The target is a bacterial 3-dehydroquinate dehydratase, an enzyme of the shikimate pathway. The site on it consists of a strand with an exposed edge, the loops around it and a largely nonpolar helical surface alongside.

Target sequence: MADIAVIHGPNLNMLGKREPEIYGAMEFDQLNEAIRRMGEQLGHNVQIFQSNHEGAIVDYIQGLSGKSNAIVINPGAFTHTSIAIRDALLAVGIPVIEVHMSNIHKREKFRTKSYICDIALGSIIGFGAQSYLLALAALSGVLGGQKQ

The starting design is a 66-residue minibinder: HFIITADIMLDFYDRLKKAGKKELSEEDAEEYKKIVKEEVPDEMGEGLADVMAEILRDVVRRKLNQ

Predicted complex (target, then binder):
């Protein structure tokens, strides 16, 4: 059993209300319920945090030190701009998977740069809500241990 | 570090569609899992590939079996 923090960046709380062609019609509460259910099925404790404020995300990440075994983060627009979030993730040293619901490489050109991807274990992009669930599945092997 | 986009699934789905497949066979599922596992570190590959194959199976059932 492991403790996993799932972090949603700006505007993810509006899921299901705007731009359904980009994010789908699923509401934010439904997304979080699916994430929690997948975590339970995998035998993990999942905590979920969302903020539109860069500093709040930084503070939340810092608070995970010594408490969380892994991070799944969809930084939203901060993916492309936030050295602060990048540095917070580096400082806590917790394994990170970056996720995006849409294929950010098929949108505006300024969305192809990620300050998170090179410090993460990997990125899962464009599966909608499944991007988060796939991240949890990927982490199970790492967090379940390969010890004998 | 790894990068997985939805194209890895869409490309395989298109291959199945062109082959006239109506369901995801065990042979095709195992081939798809191999493709996925080649994209990620070994310790993450088994769990990730299993879930991705289940998603693909559901997509094939919904889109091609009807």
């Amino acid at each position: 059993m492991a403790d996993i923090a799932v972090i949603h960046g700006p505007n993810l709380n509006m899921l299901g209300k705007r731009e359904p062609e980009i994010y789908g019609a699923m509401e934010f509460d439904q997304l979080n319920e699916a994430i929690r259910r997948m975590g339970e099925q995998l035998g993990h404790n999942v905590q979920i945090f969302q903020s539109n404020h860069e500093g709040a995300i930084v503070d939340y990440i810092q608070g995970l030190s010594g408490k969380s075994n892994a991070i799944v983060i969809n930084p939203g627009a901060f993916t492309h701009t936030s050295i602060a979030i990048r540095d917070a993730l580096l400082a806590v040293g917790i394994p990170v998977i970056e996720v995006h619901m849409s294929n950010i490489h098929k949108r505006e050109k300024f969305r192809t740069k990620s300050y998170i991807c090179d410090i993460a274990l990997g990125s899962i992009i464009g599966f909608g809500a499944q991007s988060y669930l796939l991240a949890l599945a990927a982490l199970s092997g790492v967090l379940g241990g390969q010890k004998q | 570090h790894f990068i997985i986009t939805a194209d890895i699934m869409l490309d395989f789905y298109d291959r199945l569609k062109k082959a006239g497949k109506k369901e995801l066979s065990e042979e095709d599922a195992e081939e798809y899992k191999k493709i996925v596992k080649e994209e990620v570190p070994d310790e993450m590959g088994e769990g990730l590939a299993d879930v991705m194959a289940e998603i693909l199976r559901d997509v094939v059932r919904r889109k091609l079996n009807q």

Every structure and outcome here comes from computation, not experiment, so any statement about binding is a prediction.

In the starting model, the binder's Phe2, Ile4 and Ala6 form backbone hydrogen bonds with the target's Leu121, Ser123 and Ile125. Binder Asp7 makes a salt bridge with target Lys106, and binder Met9 rests on target Phe127. The binder's third helix lays Glu43, Met44, Leu48, Val51, Met52 and Ile55 across the neighbouring surface. Each step edits the working design, meaning the best one so far, and is compared with it.

Step 1. What happens when M44H puts histidine in the binder's third helix?

Result: The variant is inferior by the score, so Met44 stays. Methionine packs against the target's Leu121, Ala138 and Val142. Histidine still reaches Leu121 and Val142, but trades the packing on Ala138 for a hydrogen bond to its backbone. A flexible, nonpolar chain probably suits this greasy patch better than a polar ring, even one that finds a partner.

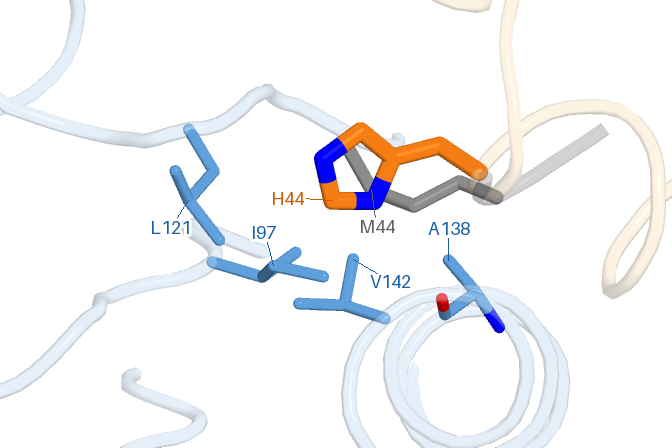
The M44H edit near target Leu121, Ala138 and Val142, with the old side chain gray, the new one orange and target residues blue. Only one of the repeated predictions is pictured each time, with dashes for its possible hydrogen bonds; the text counts only contacts that most of the models share.

Step 2. How does the binder fare with T5E in its strand and L48I in its third helix?

Result: By the score, the pair is inferior and is dropped. Glu5 lies against target Ile125 as threonine did, Ile48 keeps leucine's contacts with target Leu134 and Ala138, and binder His1 gains a contact with target Gly122. These contacts do not explain the decline. Glutamate generally favors strands less than threonine, and isoleucine favors helices less than leucine, so either edit could contribute.

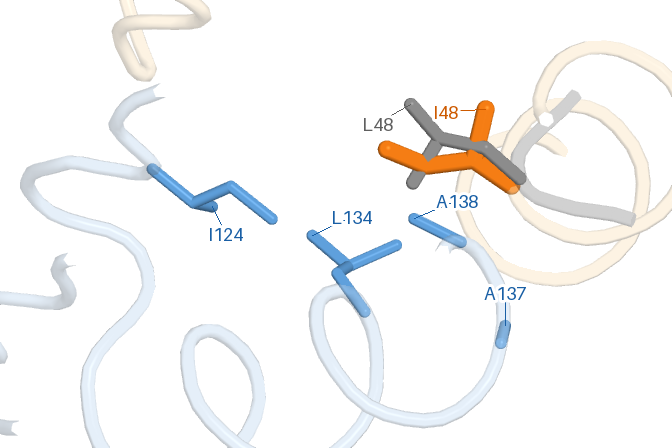
The L48I edit beside target Leu134, Ala137 and Ala138.

Step 3. What comes of changing two helix neighbours, with E43H and M44S?

Result: The score marks this version as inferior. Binder Glu43 packed on target Val142, whereas His43 only grazes that area. Ser44 keeps target Ala138 but is too short for Leu121 and Val142. Binder Ile3 picks up a contact with target Cys117. Lost nonpolar coverage is a plausible cause, though the two edits cannot be separated.

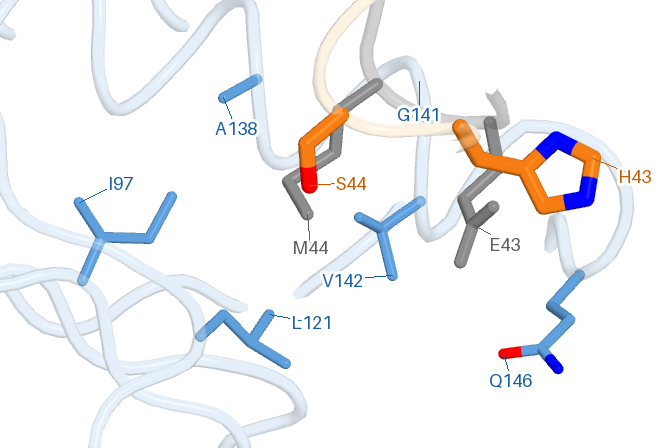
The E43H and M44S edits near target Leu121, Ala138, Gly141 and Val142.

Step 4. How do I4V and T5E, both in the binder's strand, compare with the working design?

Result: Together they are inferior by the score. Val4 retains isoleucine's backbone hydrogen bonds to target Ser123 and Ile125 and its packing on Phe127, while residue 5 still touches Ile125. Valine is one carbon smaller and may fill the space less well. However, T5E has now appeared in two inferior variants and could account for both.

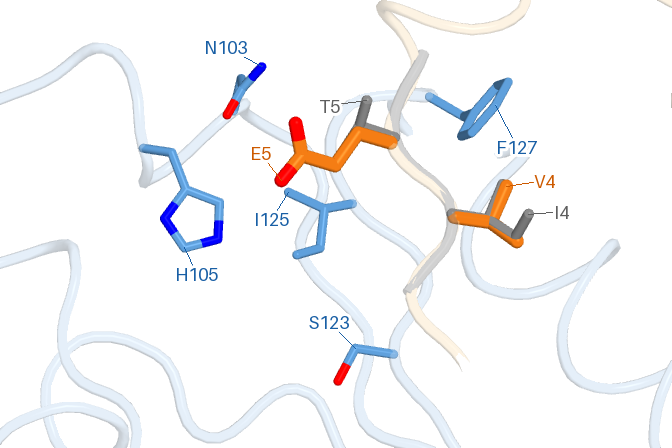
The I4V and T5E edits alongside target Ser123, Ile125 and Phe127.

Step 5. What follows from E43Q and L48A in the third helix?

Result: This design is far inferior by the score, and the complex can no longer be modelled with confidence. In the working design, Glu43 touches target Val142, and Leu48 covers target Leu134 and Ala138. Glutamine keeps roughly glutamate's shape, while alanine removes most of a nonpolar side chain from the middle of the interface. That makes L48A the likelier cause, on chemical grounds alone.

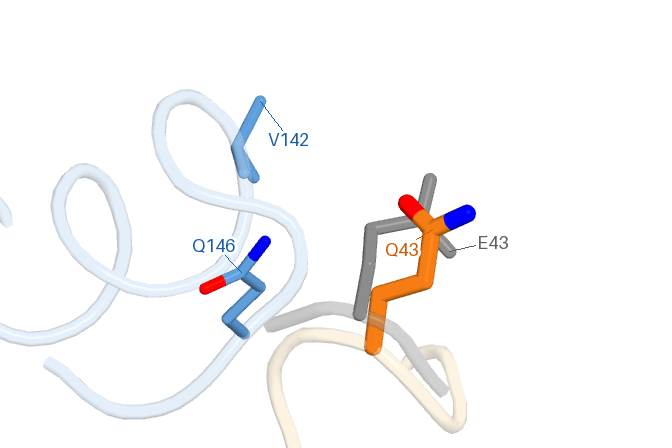
The E43Q edit with target Val142 and Gln146.

Step 6. What does an aromatic ring do at position 44, through M44Y?

Result: Tyrosine proves inferior by the score. It contacts the same target residues as methionine, Leu121, Ala138 and Val142, so no partner is lost. As with histidine, a rigid ring may adapt to the surface less well than methionine's pliable chain.

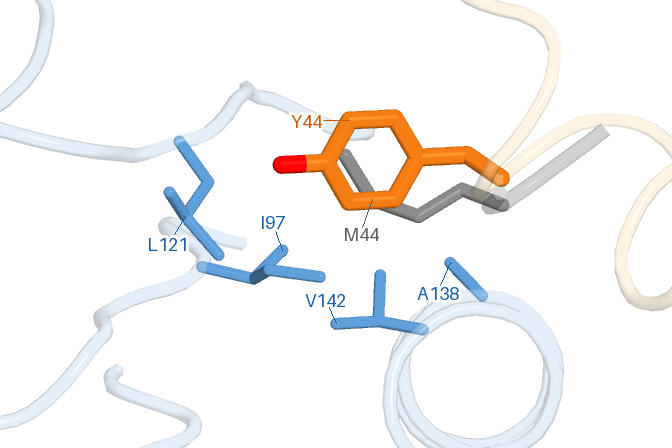
The M44Y edit among target Leu121, Ala138 and Val142.

Step 7. What is the effect of E43D, which shortens the side chain and keeps its charge?

Result: The two designs are about level by the score, and Glu43 is retained. Aspartate gives up the packing on target Val142 and merely brushes Ala138, Gly141 and Val142, while binder His1 gains a contact with target Gly122. The packing at position 43 therefore seems to contribute little.

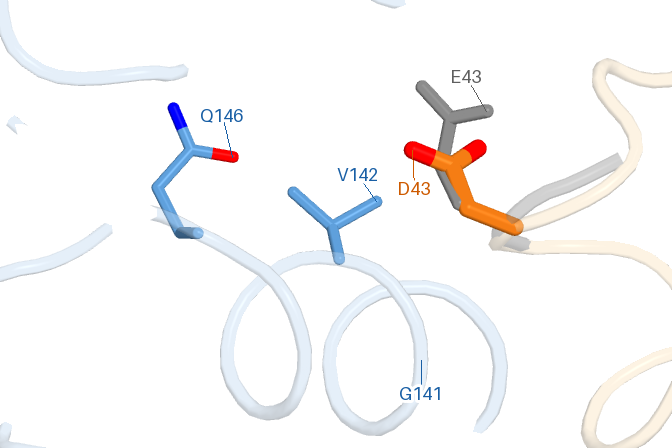
The E43D edit near target Gly141 and Val142.

Step 8. Farther along the third helix, how do I55F and D58E fare?

Result: The pair is superior by the score, and both edits enter the working design. Ile55 packed on target Gln130 and Leu134. Phe55 keeps Gln130 and exchanges Leu134 for Phe127, joining binder Ile4 and Met9 around that target ring. Residue 58 has no lasting contact with the target as either aspartate or glutamate. The new aromatic contact is an appealing explanation, but glutamate's greater preference for helices could also help.

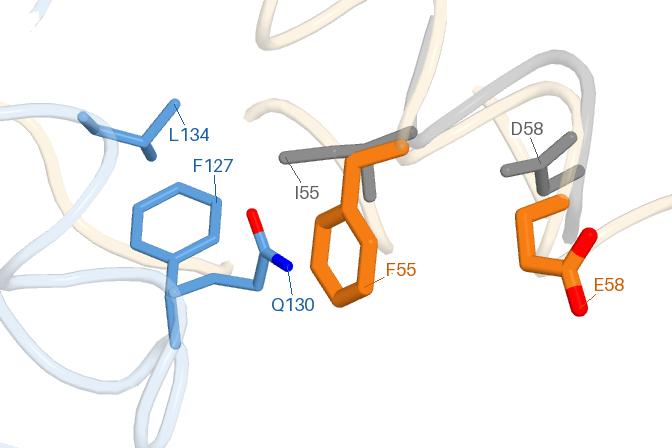
The I55F and D58E edits, shown with target Phe127, Gln130 and Leu134.

Step 9. What happens with I4M in the strand and I8A in the first helix?

Result: The score finds this combination far inferior. Met4 preserves the backbone bonds to target Ser123 and Ile125 and still packs on Phe127. Ile8 only skimmed target Phe127, and Ala8 makes no consistent contact. So small a change in contacts does not explain so large a drop. One or both isoleucines may help hold the binder's own shape.

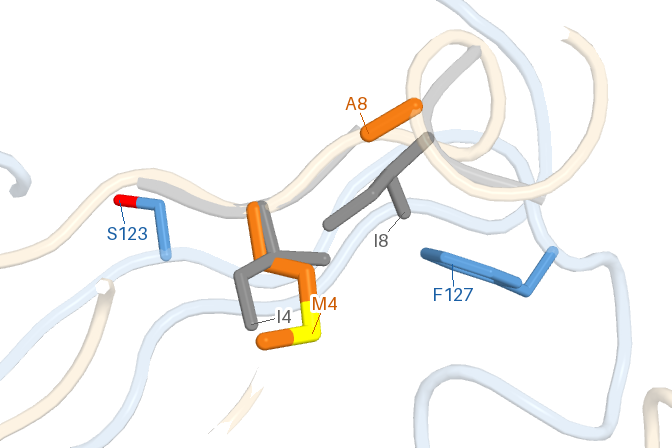
The I4M and I8A edits near target Ser123 and Phe127.

Step 10. How does H1P, at the binder's amino terminus, affect the design?

Result: Proline is superior by the score and is carried forward. In the working design going into this step, His1 hydrogen-bonds to the backbone of target Ala120. Pro1 instead packs against target Asp118. Its compact ring may seat well there, or may restrain the chain just ahead of the strand. Giving up a hydrogen bond need not lower the predicted binding.

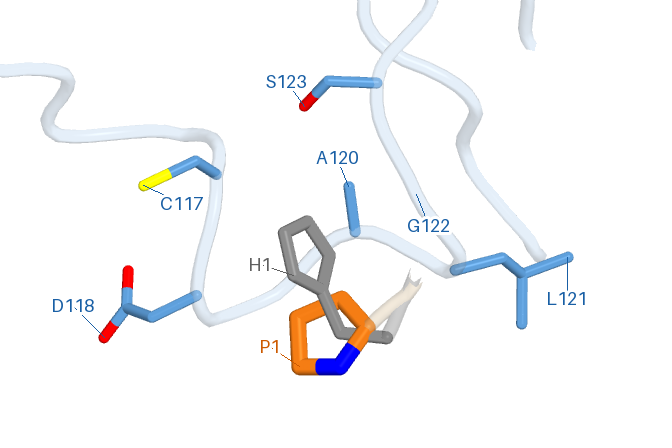
The H1P edit beside target Cys117, Asp118 and Ala120.

Step 11. What do P1A and I3E do to this same end of the binder?

Result: They leave it far inferior by the score, and its position on the target shifts. Ala1 loses proline's packing on target Asp118 and only grazes Cys117 and the stretch from Ala120 to Gly122. Ile3 had just slight contact with target Ser123 and Ile125, whereas Glu3 packs on Ile125 and hydrogen-bonds to target His105. These gains may be outweighed by the loss of proline, of a strand-favoring isoleucine, or of both.

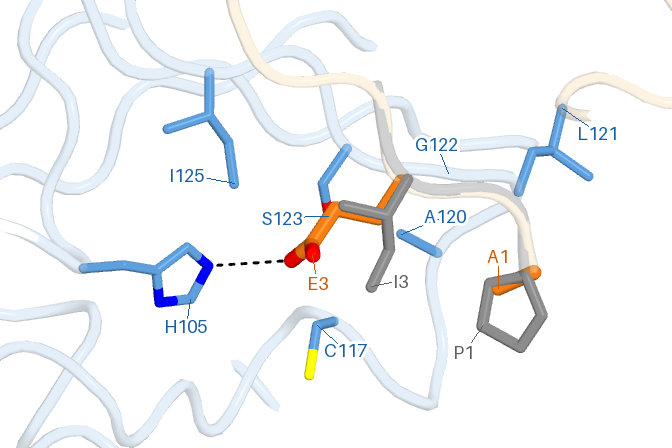
The P1A and I3E edits near target His105, Cys117, Ala120 and Ile125.

Step 12. What if L48W enlarges one helix side chain while F55V shrinks another?

Result: The outcome is far inferior by the score, with no reliable placement of the binder. Tryptophan may be too bulky for Leu48's place against target Leu134 and Ala138. Valine may be too short to replace Phe55 on target Phe127 and Gln130. Without a dependable structure, both ideas remain conjecture.

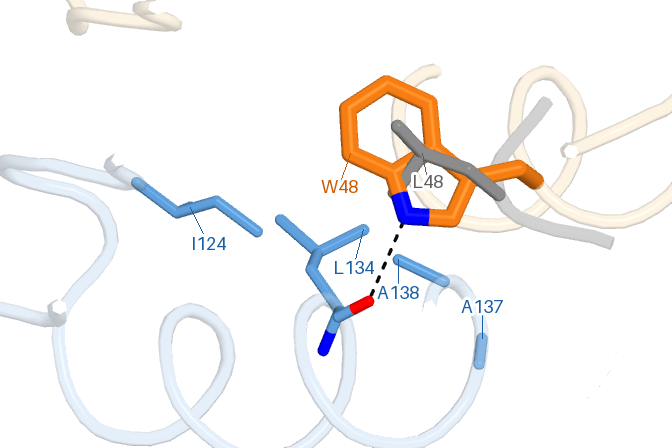
The L48W edit with target Ile124, Leu134 and Ala138.

Step 13. How does the binder respond when D7V and E43K replace two acidic residues?

Result: By the score it becomes far inferior. Val7 loses aspartate's salt bridge to target Lys106 and forms no stable contact in its place. Lys43 keeps the packing on target Val142 and adds Gly141. The broken salt bridge is the most visible loss, although the charge reversal at position 43 may share the responsibility.

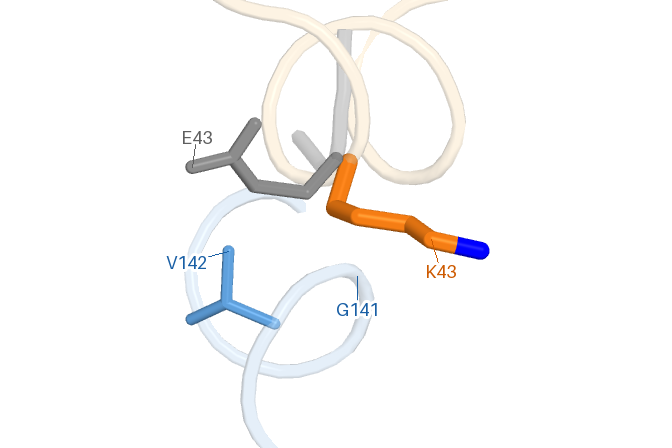
The E43K edit next to target Gly141 and Val142.

Step 14. What results from F2H in the strand together with L48Y in the third helix?

Result: This variant is far inferior by the score and yields no trustworthy model of the complex. In the working design, Phe2 packs on target Ile97, Leu121, Gly122 and Ile124, and its backbone pairs with Leu121 and Ser123. Leu48 sits on target Leu134 and Ala138. Both edits bring polar groups to nonpolar surfaces, where burying them is probably costly, and tyrosine also adds bulk.

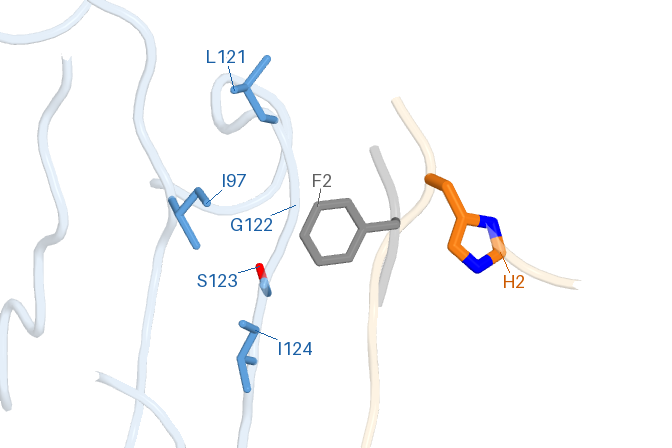
The F2H edit among target Ile97, Leu121, Gly122 and Ile124.

Step 15. How do A6S in the first helix and M52A in the third compare with the working design?

Result: This version is superior by the score, and both edits are kept. Ser6 retains alanine's backbone bond to target Ile125 and its packing on Gly126 and Phe127, and adds a hydrogen bond to the backbone of Gly126. Ala52 gives up methionine's packing on target Phe127 and Leu134, leaving a faint touch on Leu134. The added bond may help, and Phe55, which also covers Phe127, may make methionine dispensable. Neither edit is tested alone.

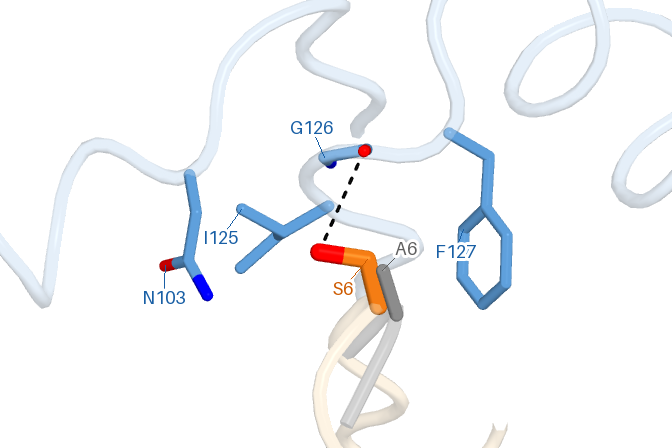
The A6S edit beside target Ile125, Gly126 and Phe127.

Step 16. What happens when F2W and L48F enlarge two nonpolar side chains?

Result: The bulkier design is inferior by the score. Trp2 keeps all of phenylalanine's contacts and adds a hydrogen bond to the backbone of target Leu121. Phe48 reaches target Ile124 as well as Leu134 and Ala138. Binder Ile3 and Ile4 gain contacts with target Ser123 and Ile124 respectively, but binder Val51 loses target Met38. The larger rings may nudge the helix out of its seat, so that extra contacts come with a poorer fit.

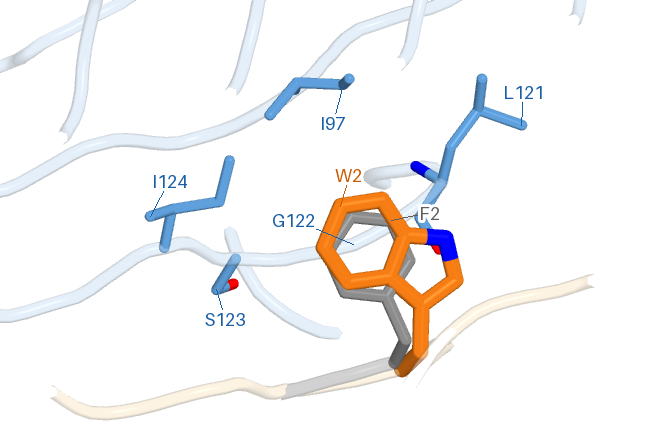
The F2W edit among target Ile97, Leu121, Ser123 and Ile124.

Step 17. What does I4T do on its own in the binder's strand?

Result: Threonine is far inferior by the score, and the predicted binding arrangement becomes uncertain. Ile4 packs on target Phe127 while its backbone pairs with Ser123 and Ile125. Threonine shares isoleucine's branching and suits strands, but is smaller and polar. Read alongside the valine and methionine variants, this suggests that the position needs isoleucine's combination of size, shape and nonpolar character.

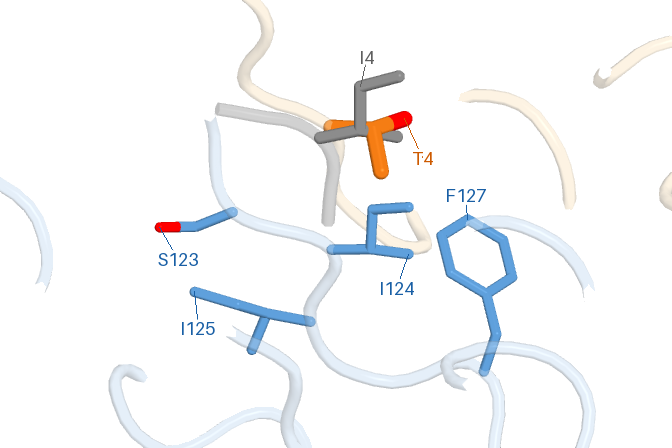
The I4T edit near target Ser123, Ile125 and Phe127.

The best design overall is the one from step 15, carrying H1P, A6S, M52A, I55F and D58E. It is far superior to the starting design by the score, and its interface is predicted with confidence.

Final sequence: PFIITSDIMLDFYDRLKKAGKKELSEEDAEEYKKIVKEEVPDEMGEGLADVAAEFLREVVRRKLNQ

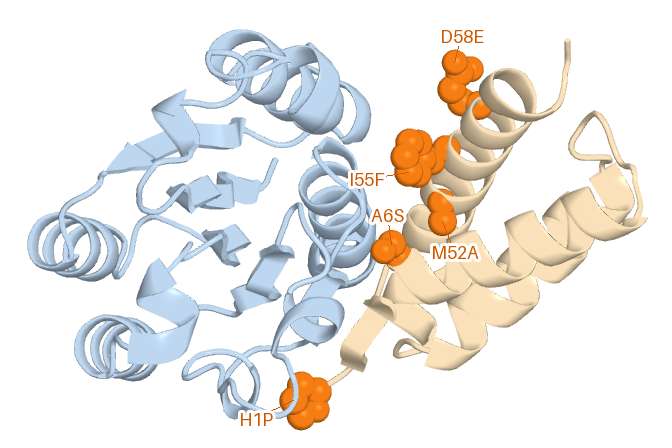
The whole final complex, with the target pale blue, the binder pale orange and the side chains that differ from the start as orange spheres.

For this target, the predictions favor a binder that pairs its backbone with the target's Leu121, Ser123 and Ile125 through positions 2, 4 and 6. Binder Phe2 covers the nonpolar patch around target Ile97 and Ile124, and Ile4 rests on target Phe127. Around this strand, the favored design has proline at position 1 against target Asp118, a small hydrogen-bonding serine at 6 by target Gly126, and an acidic residue at 7 facing target Lys106.

On the helical surface, the predictions favor nonpolar side chains of matching size: flexible Met44 on target Leu121, Ala138 and Val142, Leu48 on target Leu134 and Ala138, and Val51 reaching target Met38. Binder Phe55 and Met9 add to the cover over target Phe127. Position 52 can be small in this setting, and position 43 accepts either acidic residue.

The clearest things to avoid, judging by single edits, are threonine at position 4 and histidine or tyrosine at 44. Paired edits also caution against replacing Phe2 or Leu48, putting glutamate at 3 or 5, trimming Ile8 and removing Asp7's charge. Extra contacts or hydrogen bonds do not by themselves improve the predicted binding, which seems to depend more on side chains that fit the space and match its chemistry.